A thioesterase domain-containing protein from bacteria poses a mixed chemical problem for a minibinder. The site spans helices, strands and loops, placing greasy side chains beside charged ones and beside backbone groups available for hydrogen bonding. A binder has to cover the nonpolar surface without leaving the polar groups stranded.

The target sequence is MAGRPASPDHGRMHTLARTWIDDVLAGSPVTRALGIEVVAAAPEEVTLRLAFRHDLTTVPGVLHGGVVATLVDVAGAAASASGLTPGDAATGGATTQLDVSYAGAAGSDLTATATVLRRTRSATHSQVVVRDLDGEVVALAQVTSRIFH

The starting binder is QEEPNLTPEQEEKFRKEFREENEKSAEEMYEKLRNGEYDPDDEESAEMAELMGASFIFFNIEVYERILKRFQ

Predicted structure:
């Protein structure tokens, strides 16, 4: 049981979107290396987490801003994928814009919640809010994801 | 389109097989994009080539559907 990856609660998402998020995005080498995990996913809203580790810090006790940006990037890409079905015939995606505002020291495990603000056939615009264990916002971001067909 | 009904064991096998095949397919696509082996008048292919430096994801829907069908 512990050795099998558990799927997060993906109720109401098509299996294709779950596969994209869980196996392609979250399964990528950088995402695994950083320990980024999917906590919850629904169409247009995905939550990821990152556990604090001292080897991810910029100074003692504070996660590196590039690590926070990677968490944001994956979260936005996951939100972009969260509404896909086979009928969309989507074949890939890329982040075309990543705008991160750092608002506090990332001194604990982090949670990133990405919400789709606008989806067109070829692009998704998402907002990402990153919070620490106390619920304080440590980063706010906008992510634009290109969807290829 | 009806959602597939897989047991946990079937899902694990599907995910492993799809991940391996999709990665192979993605490597072939990345190589073609890197070498300019695409129709430059195809706007999406040209854009993909420009965006390879971003957080780029390739998902081969044909592989997905083919492998999934083997478990139904």
């Amino acid at each position: 049981m512990a050795g099998r990856p558990a799927s997060p609660d993906h109720g109401r998402m098509h299996t294709l979107a779950r596969t994209w998020i869980d196996d392609v995005l979250a399964g990528s080498p950088v995402t695994r290396a950083l320990g980024i995990e999917v906590v919850a996913a629904a169409p247009e809203e995905v939550t990821l987490r990152l556990a604090f580790r001292h080897d991810l810090t910029t100074v003692p006790g504070v996660l590196h801003g590039g690590v926070v940006a990677t968490l944001v990037d994956v979260a936005g890409a996951a939100a972009s994928a969260s509404g896909l079905t086979p009928g969309d015939a989507a074949t890939g995606g890329a982040t075309t814009q990543l705008d991160v505002s750092y608002a506090g020291a990332a001194g604990s495990d982090l949670t990133a919640t990405a919400t789709v603000l606008r989806r067109t056939r070829s692009a998704t615009h998402s907002q990402v809010v990153v919070r620490d264990l106390d619920g304080e916002v440590v980063a706010l971001a906008q992510v634009t994801s290109r969807i290829f067909h | 389109q009806e959602e597939p009904n897989l047991t946990p064991e079937q899902e694990e096998k599907f995910r492993k097989e799809f991940r391996e095949e999709n990665e192979k397919s993605a490597e072939e696509m990345y190589e073609k994009l890197r070498n300019g082996e695409y129709d430059p008048d195809d706007e999406e292919s040209a854009e993909m080539a420009e965006l390879m430096g971003a957080s780029f994801i390739f998902f081969n829907i044909e592989v997905y559907e083919r492998i999934l069908k083997r478990f139904q």

Every structure and binding outcome here is a computer prediction, and none is a measurement. Substitutions are always in the binder, and each mutant is built on, and compared with, the best design so far.

The first mutant is I57H. In the binder's strand, I57 packs against target W20, V24 and L25 and shares a backbone hydrogen bond with G93. The I57H variant looks, in the model, like a better binder than the start. Histidine keeps the backbone bond and much of the packing, and adds a hydrogen bond to target W20, while binder A54 forms a backbone bond with target T95. A polar partner for the tryptophan plausibly explains the gain, and I57H is carried forward.

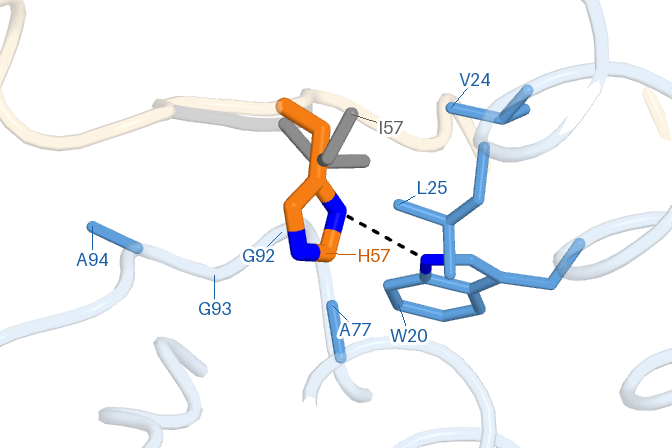
I57H near target W20, V24, L25 and G93, with the old side chain gray, the new one orange and target residues blue. In every panel, a dashed line is a polar contact in that particular model; the text goes by what most predictions agree on, which may be fewer bonds.

Next comes Q1W/R15H/F56M. In the current design, terminal Q1 hydrogen-bonds to target T85, helical R15 forms a salt bridge with target D23, and loop residue F56 rests on target F148. Given these substitutions, the binder is predicted to bind better. W1 lies against target H14 and P86, H15 hydrogen-bonds to D23 while touching T19, and M56 reaches both A94 and F148. Broader packing may help, though no single substitution can take the credit. All three are kept in the best design so far.

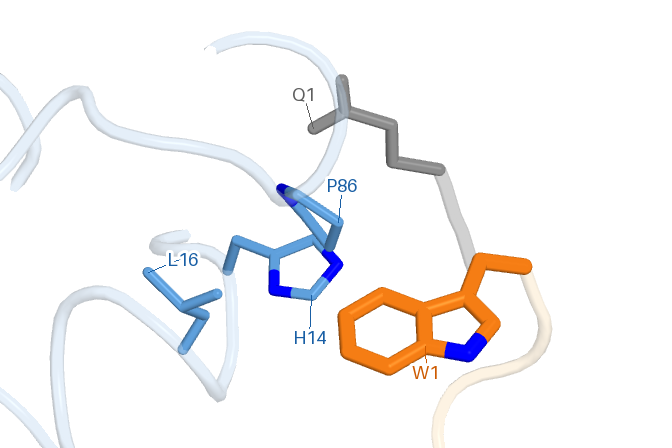
Q1W near target H14, L16 and P86, with the old binder laid onto the new pose.

E3G/M48F/L51F alters the N-terminal loop and second helix. E3 pairs with target R12, M48 touches target F148, and L51 covers target A94, T96 and F148. All told, this variant is predicted to bind far more weakly. Both phenylalanines find additional neighbors, but glycine gives up the salt bridge, and binder E44 loses its hold on target R146, F148 and H149. The larger rings may be displacing useful polar interactions.

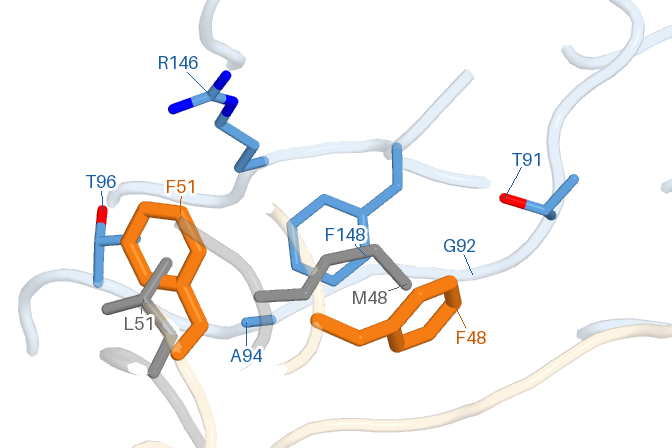
L51F and M48F among target T91, G92, A94, T96, R146 and F148.

In E3D/E47K/L51W, E3 and L51 change along with E47, which forms a salt bridge with target R146 and leans on F148. Predicted binding goes down. The shorter D3 no longer pairs with target R12, K47 puts a positive charge beside target R146, and W51 packs only against target T96. Lost charge pairing and poorer fit could both contribute.

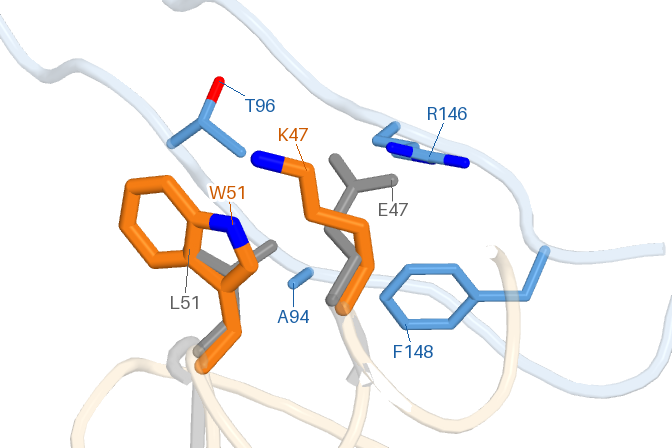
L51W and E47K beside target A94, T96, R146 and F148.

F58M replaces a strand residue that only grazes target V24, T91 and G92. With it in place, the binder roughly matches the best design so far in the model. Methionine makes the same glancing contacts, suggesting that the interface does not need a ring here. F58 is retained.

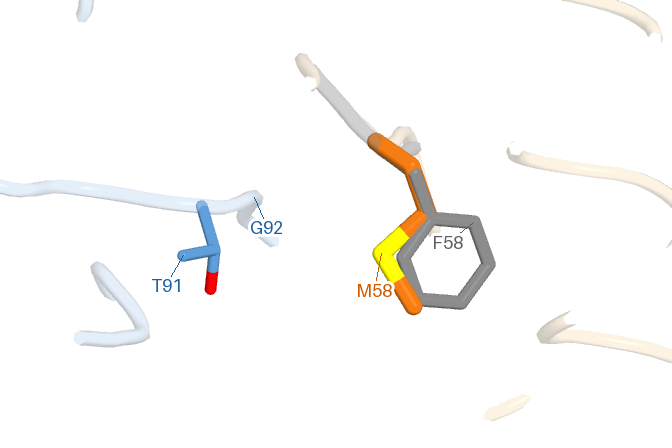
F58M next to target T91 and G92.

H15F/R19K/F59N changes both binder residues that bond to target D23, together with F59, a strand residue nestled against target L16, T19 and W20. The computed verdict is a large loss. F15 shifts toward target T15, R18 and T19, and K19 also leaves D23. N59 keeps the backbone bond to target T91 and hydrogen-bonds to T19, but abandons L16. Stranding an aspartate while uncovering nonpolar surface is probably costly.

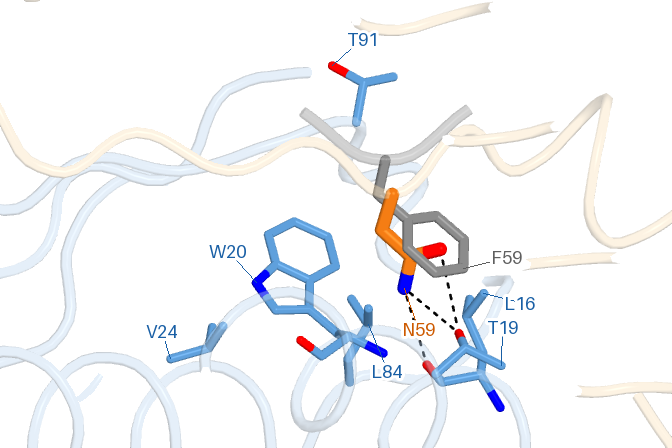
F59N amid target L16, T19, W20, V24, L84 and T91.

E47G/F59G/Y64N replaces the glutamate at target R146, the phenylalanine at target W20, and a third-helix tyrosine that covers target T15, L16 and T19. The variant looks like a far worse binder in the prediction. G47 forms no salt bridge, G59 offers only backbone bonds, and N64 lacks the tyrosine's hydrogen bond to the target L16 backbone. Both ends of the interface thin out, so the damage may be shared.

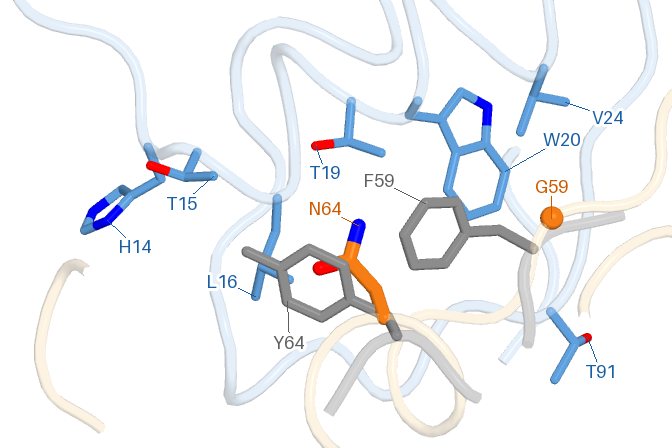
F59G and Y64N with target T15, L16, T19, W20 and T91.

E3D/E44K/F59A revisits E3 at target R12 and F59 at target L16, T19 and W20. It also changes second-helix E44, which pairs with target R146, touches F148 and bonds to the H149 backbone. The mutant is expected to bind much worse. D3 turns to target T15, K44 holds only H149, and A59 retains W20 and its backbone bond. Two salt bridges vanish, and a methyl group probably cannot fill the ring's space.

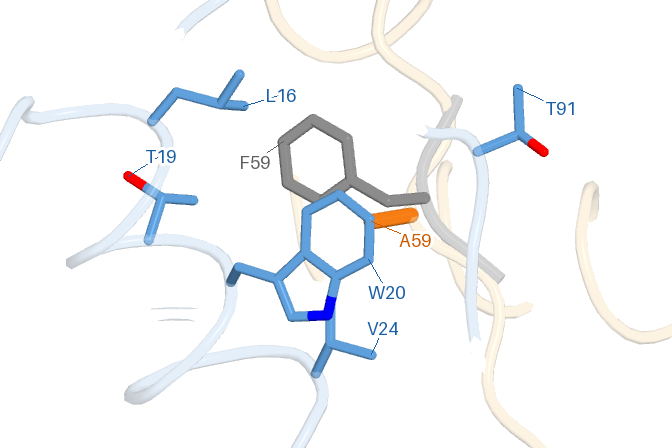
F59A facing target L16, T19, W20, V24 and T91.

F18Q is a single substitution in the first helix, where F18 lies against target T19 and D23. Overall, it is predicted to bind far more weakly. The model cannot place this mutant on the target with confidence, so its contacts are unknown. The ring may support the binder's own fold as well as the interface, but that is conjecture.

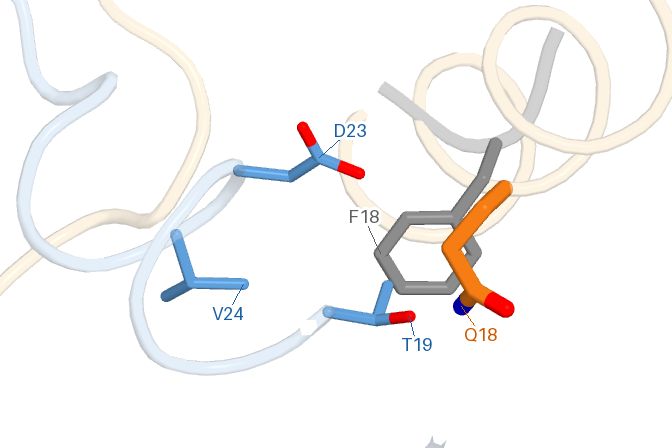
F18Q near target T19, D23 and V24, with the variant laid onto the earlier design's pose.

F14V/E44K/M48P changes first-helix F14, which touches target T19, along with E44 at target R146 and M48 at target F148. Modelled binding falls. V14 makes no lasting contact and K44 merely brushes target H149, although P48 still meets F148. The charge reversal is one likely cost, and proline may also strain the helix.

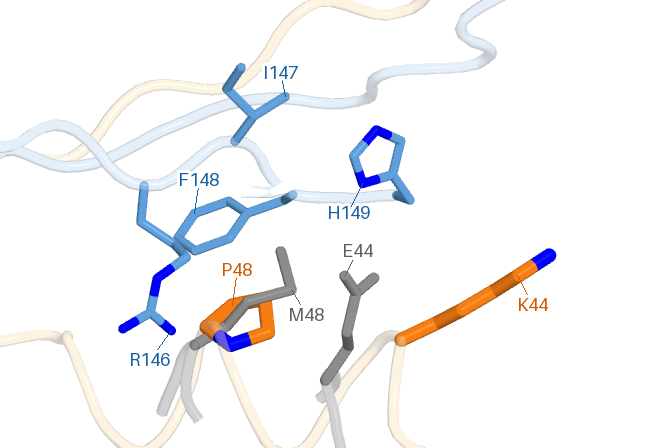
E44K and M48P alongside target R146, I147, F148 and H149.

In E3Q/N22S/L51A, the outgoing residues are the partner of target R12, an asparagine skimming target V24, and the leucine spanning target A94, T96 and F148. The mutant underperforms the best design so far in the prediction. Q3 rests on target H14 without a salt bridge, S22 still skims V24, and A51 reaches only F148. The lost charge and reduced coverage are the likelier causes.

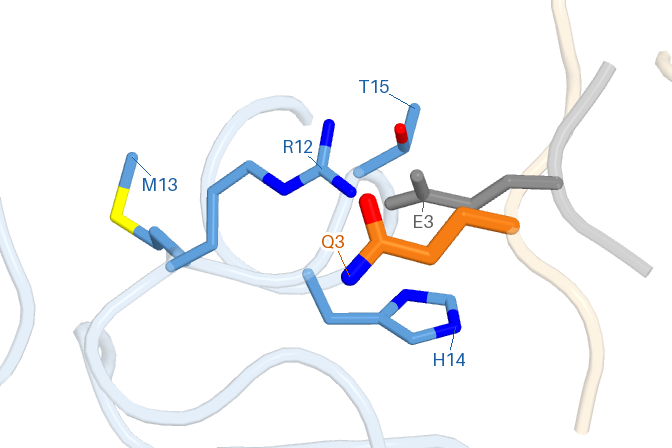
E3Q beside target R12, M13, H14 and T15.

F18L/L51F/M56F exchanges hydrophobic residues: F18 at target T19 and D23, and L51 and M56, which both touch target A94 and F148. The predicted result is a large loss. L18 keeps only T19, and neither new phenylalanine packs on A94. Binder Y64 also loses its bond to the target L16 backbone. Shape seems to matter beyond greasiness, though the three effects cannot be separated.

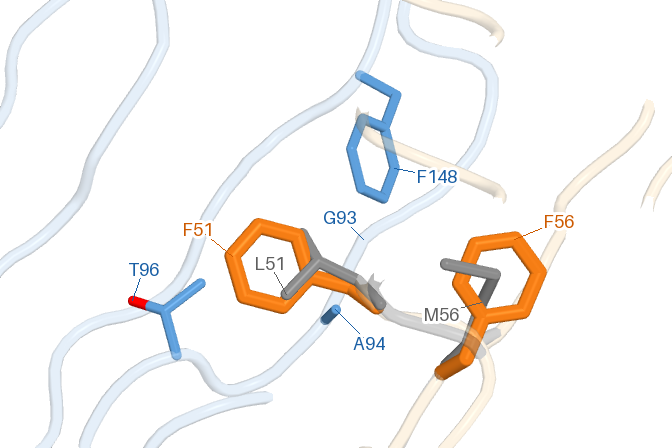
L51F and M56F by target G93, A94, T96 and F148.

E44D shortens the acid that engages target R146, F148 and H149. In the model it looks like neither a better nor a worse binder. Aspartate preserves the salt bridge, the F148 contact and the bond to the H149 backbone, which suggests that charge matters more than length here. The best design so far keeps E44.

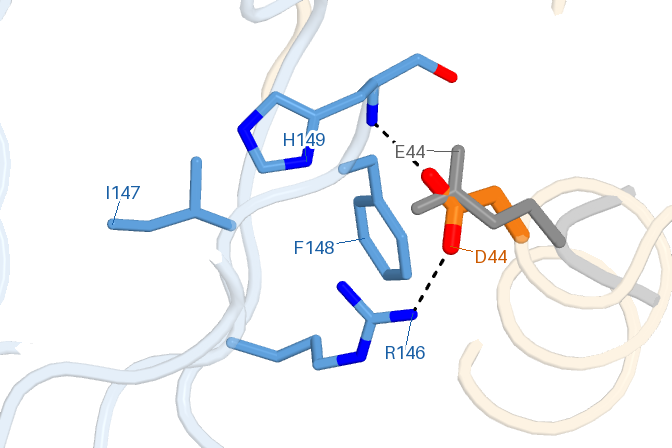
E44D with target R146, I147, F148 and H149.

A54P changes a loop residue in light contact with target A94 and T95. Given this substitution, the binder is expected to bind worse. Proline has no steady target contact, and binder L51 slips off target A94. With its restricted backbone and no amide hydrogen, proline may reshape the loop leading into the strand.

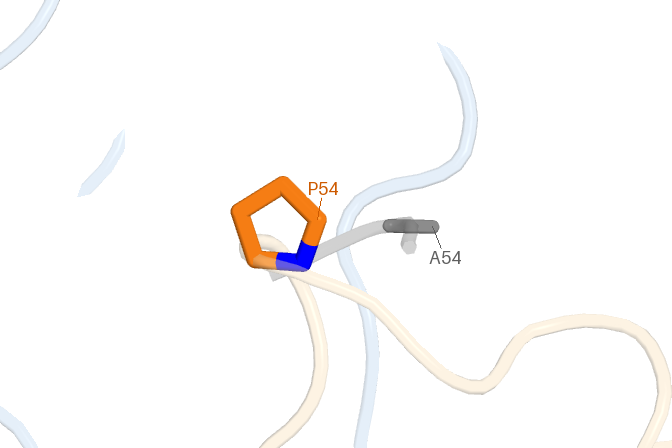
A54P with the old binder laid onto the new pose and no target residue close enough to draw.

H57S replaces the histidine that hydrogen-bonds to target W20 and packs against W20, V24, L25 and G93. On balance, predicted binding is about the same. Serine sheds the packing but keeps the hydrogen bonds to W20 and the G93 backbone. Together with I57H, this suggests that a polar partner for W20 matters more than bulk. H57 stays.

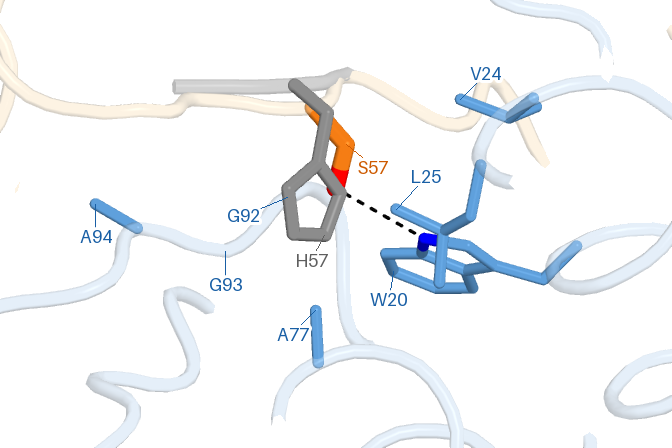
H57S near target W20, V24, L25 and G93.

N22S/L51I/F58A changes N22 and F58, both on the fringe near target V24, and L51, which sits on target A94, T96 and F148. Computed binding drops sharply. S22 drifts out of contact, A58 still grazes the target, I51 holds only F148, and binder E44 loses its salt bridge to target R146. Isoleucine's branching may fit poorly, while removing F58 could weaken the binder's own packing.

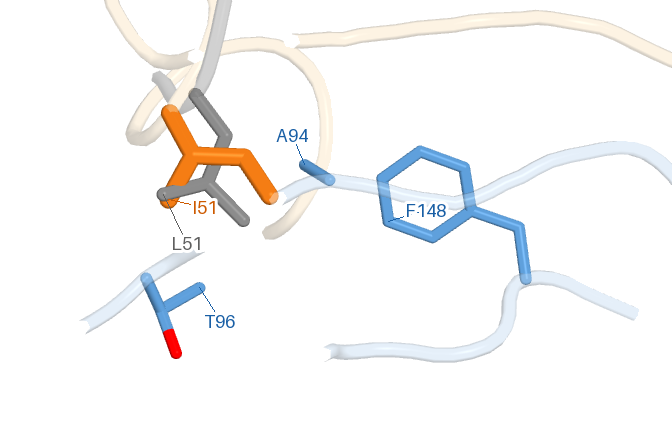
L51I opposite target A94, T96 and F148.

W1K replaces the terminal tryptophan resting on target H14 and P86. With lysine in place, the binder is predicted to match the best design so far. K1 makes no persistent contact, so the tryptophan's packing appears dispensable, and the earlier gain from Q1W/R15H/F56M may owe more to the other substitutions. W1 remains.

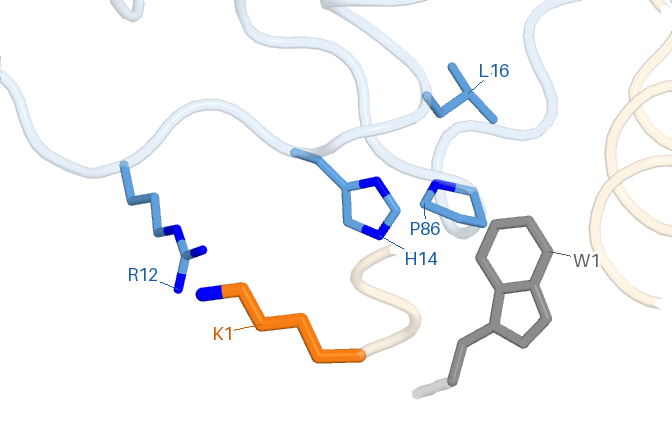
W1K near target R12, H14, L16 and P86.

H15R/E44D/F59P changes H15 at target T19 and D23, E44 at target R146, and F59, which covers target L16, T19 and W20 and bonds to the T91 backbone. The modelled verdict is a heavy loss. R15 and D44 both form salt bridges, but P59 loses L16, T19 and the backbone bond. Proline is the leading suspect, since it cannot donate a backbone hydrogen bond and E44D alone is neutral, though H15R may contribute.

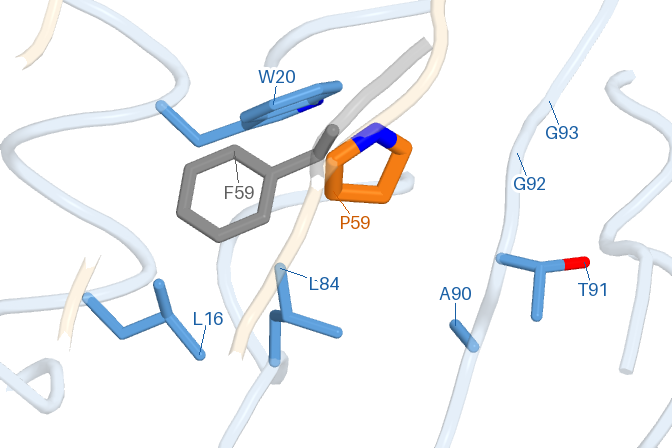
F59P among target L16, W20, L84, T91 and G93.

The best design overall carries Q1W/R15H/F56M/I57H. It is predicted to bind far better than the start, with a confidently modelled interface.

Its sequence is WEEPNLTPEQEEKFHKEFREENEKSAEEMYEKLRNGEYDPDDEESAEMAELMGASMHFFNIEVYERILKRFQ

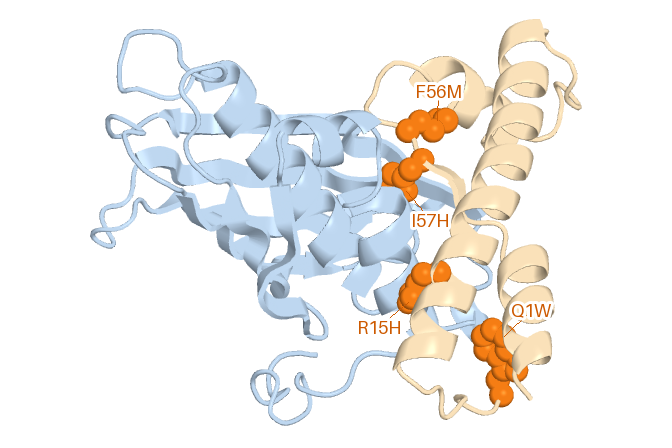
The final complex, with the target pale blue, the binder pale orange and side chains that differ from the start as orange spheres.

For this target, the predictions favor a binder strand that makes backbone hydrogen bonds with target T91 and G93. On that strand, position 57 does best with a hydrogen-bonding partner for target W20, either histidine or serine, and position 59 with phenylalanine covering target L16, T19 and W20. Binder F18 is worth preserving against the same target helix, with Y64 nearby. Across target A94, T96 and F148, the favored arrangement is leucine at binder position 51 flanked by methionines at 48 and 56. The evidence for these three, and for F59 and Y64, comes only from combined substitutions.

Around this core, the predictions favor complementary polar groups: acids at binder positions 44 and 47 for target R146, glutamate at 3 for target R12, and H15 and R19 for target D23. Position 1 tolerates lysine, 44 aspartate and 58 methionine. The changes to avoid are glutamine at 18 and proline at 54 and, with less certainty about individual blame, lysines facing target R146, resizing or rebranching L51, and small residues or proline at 59.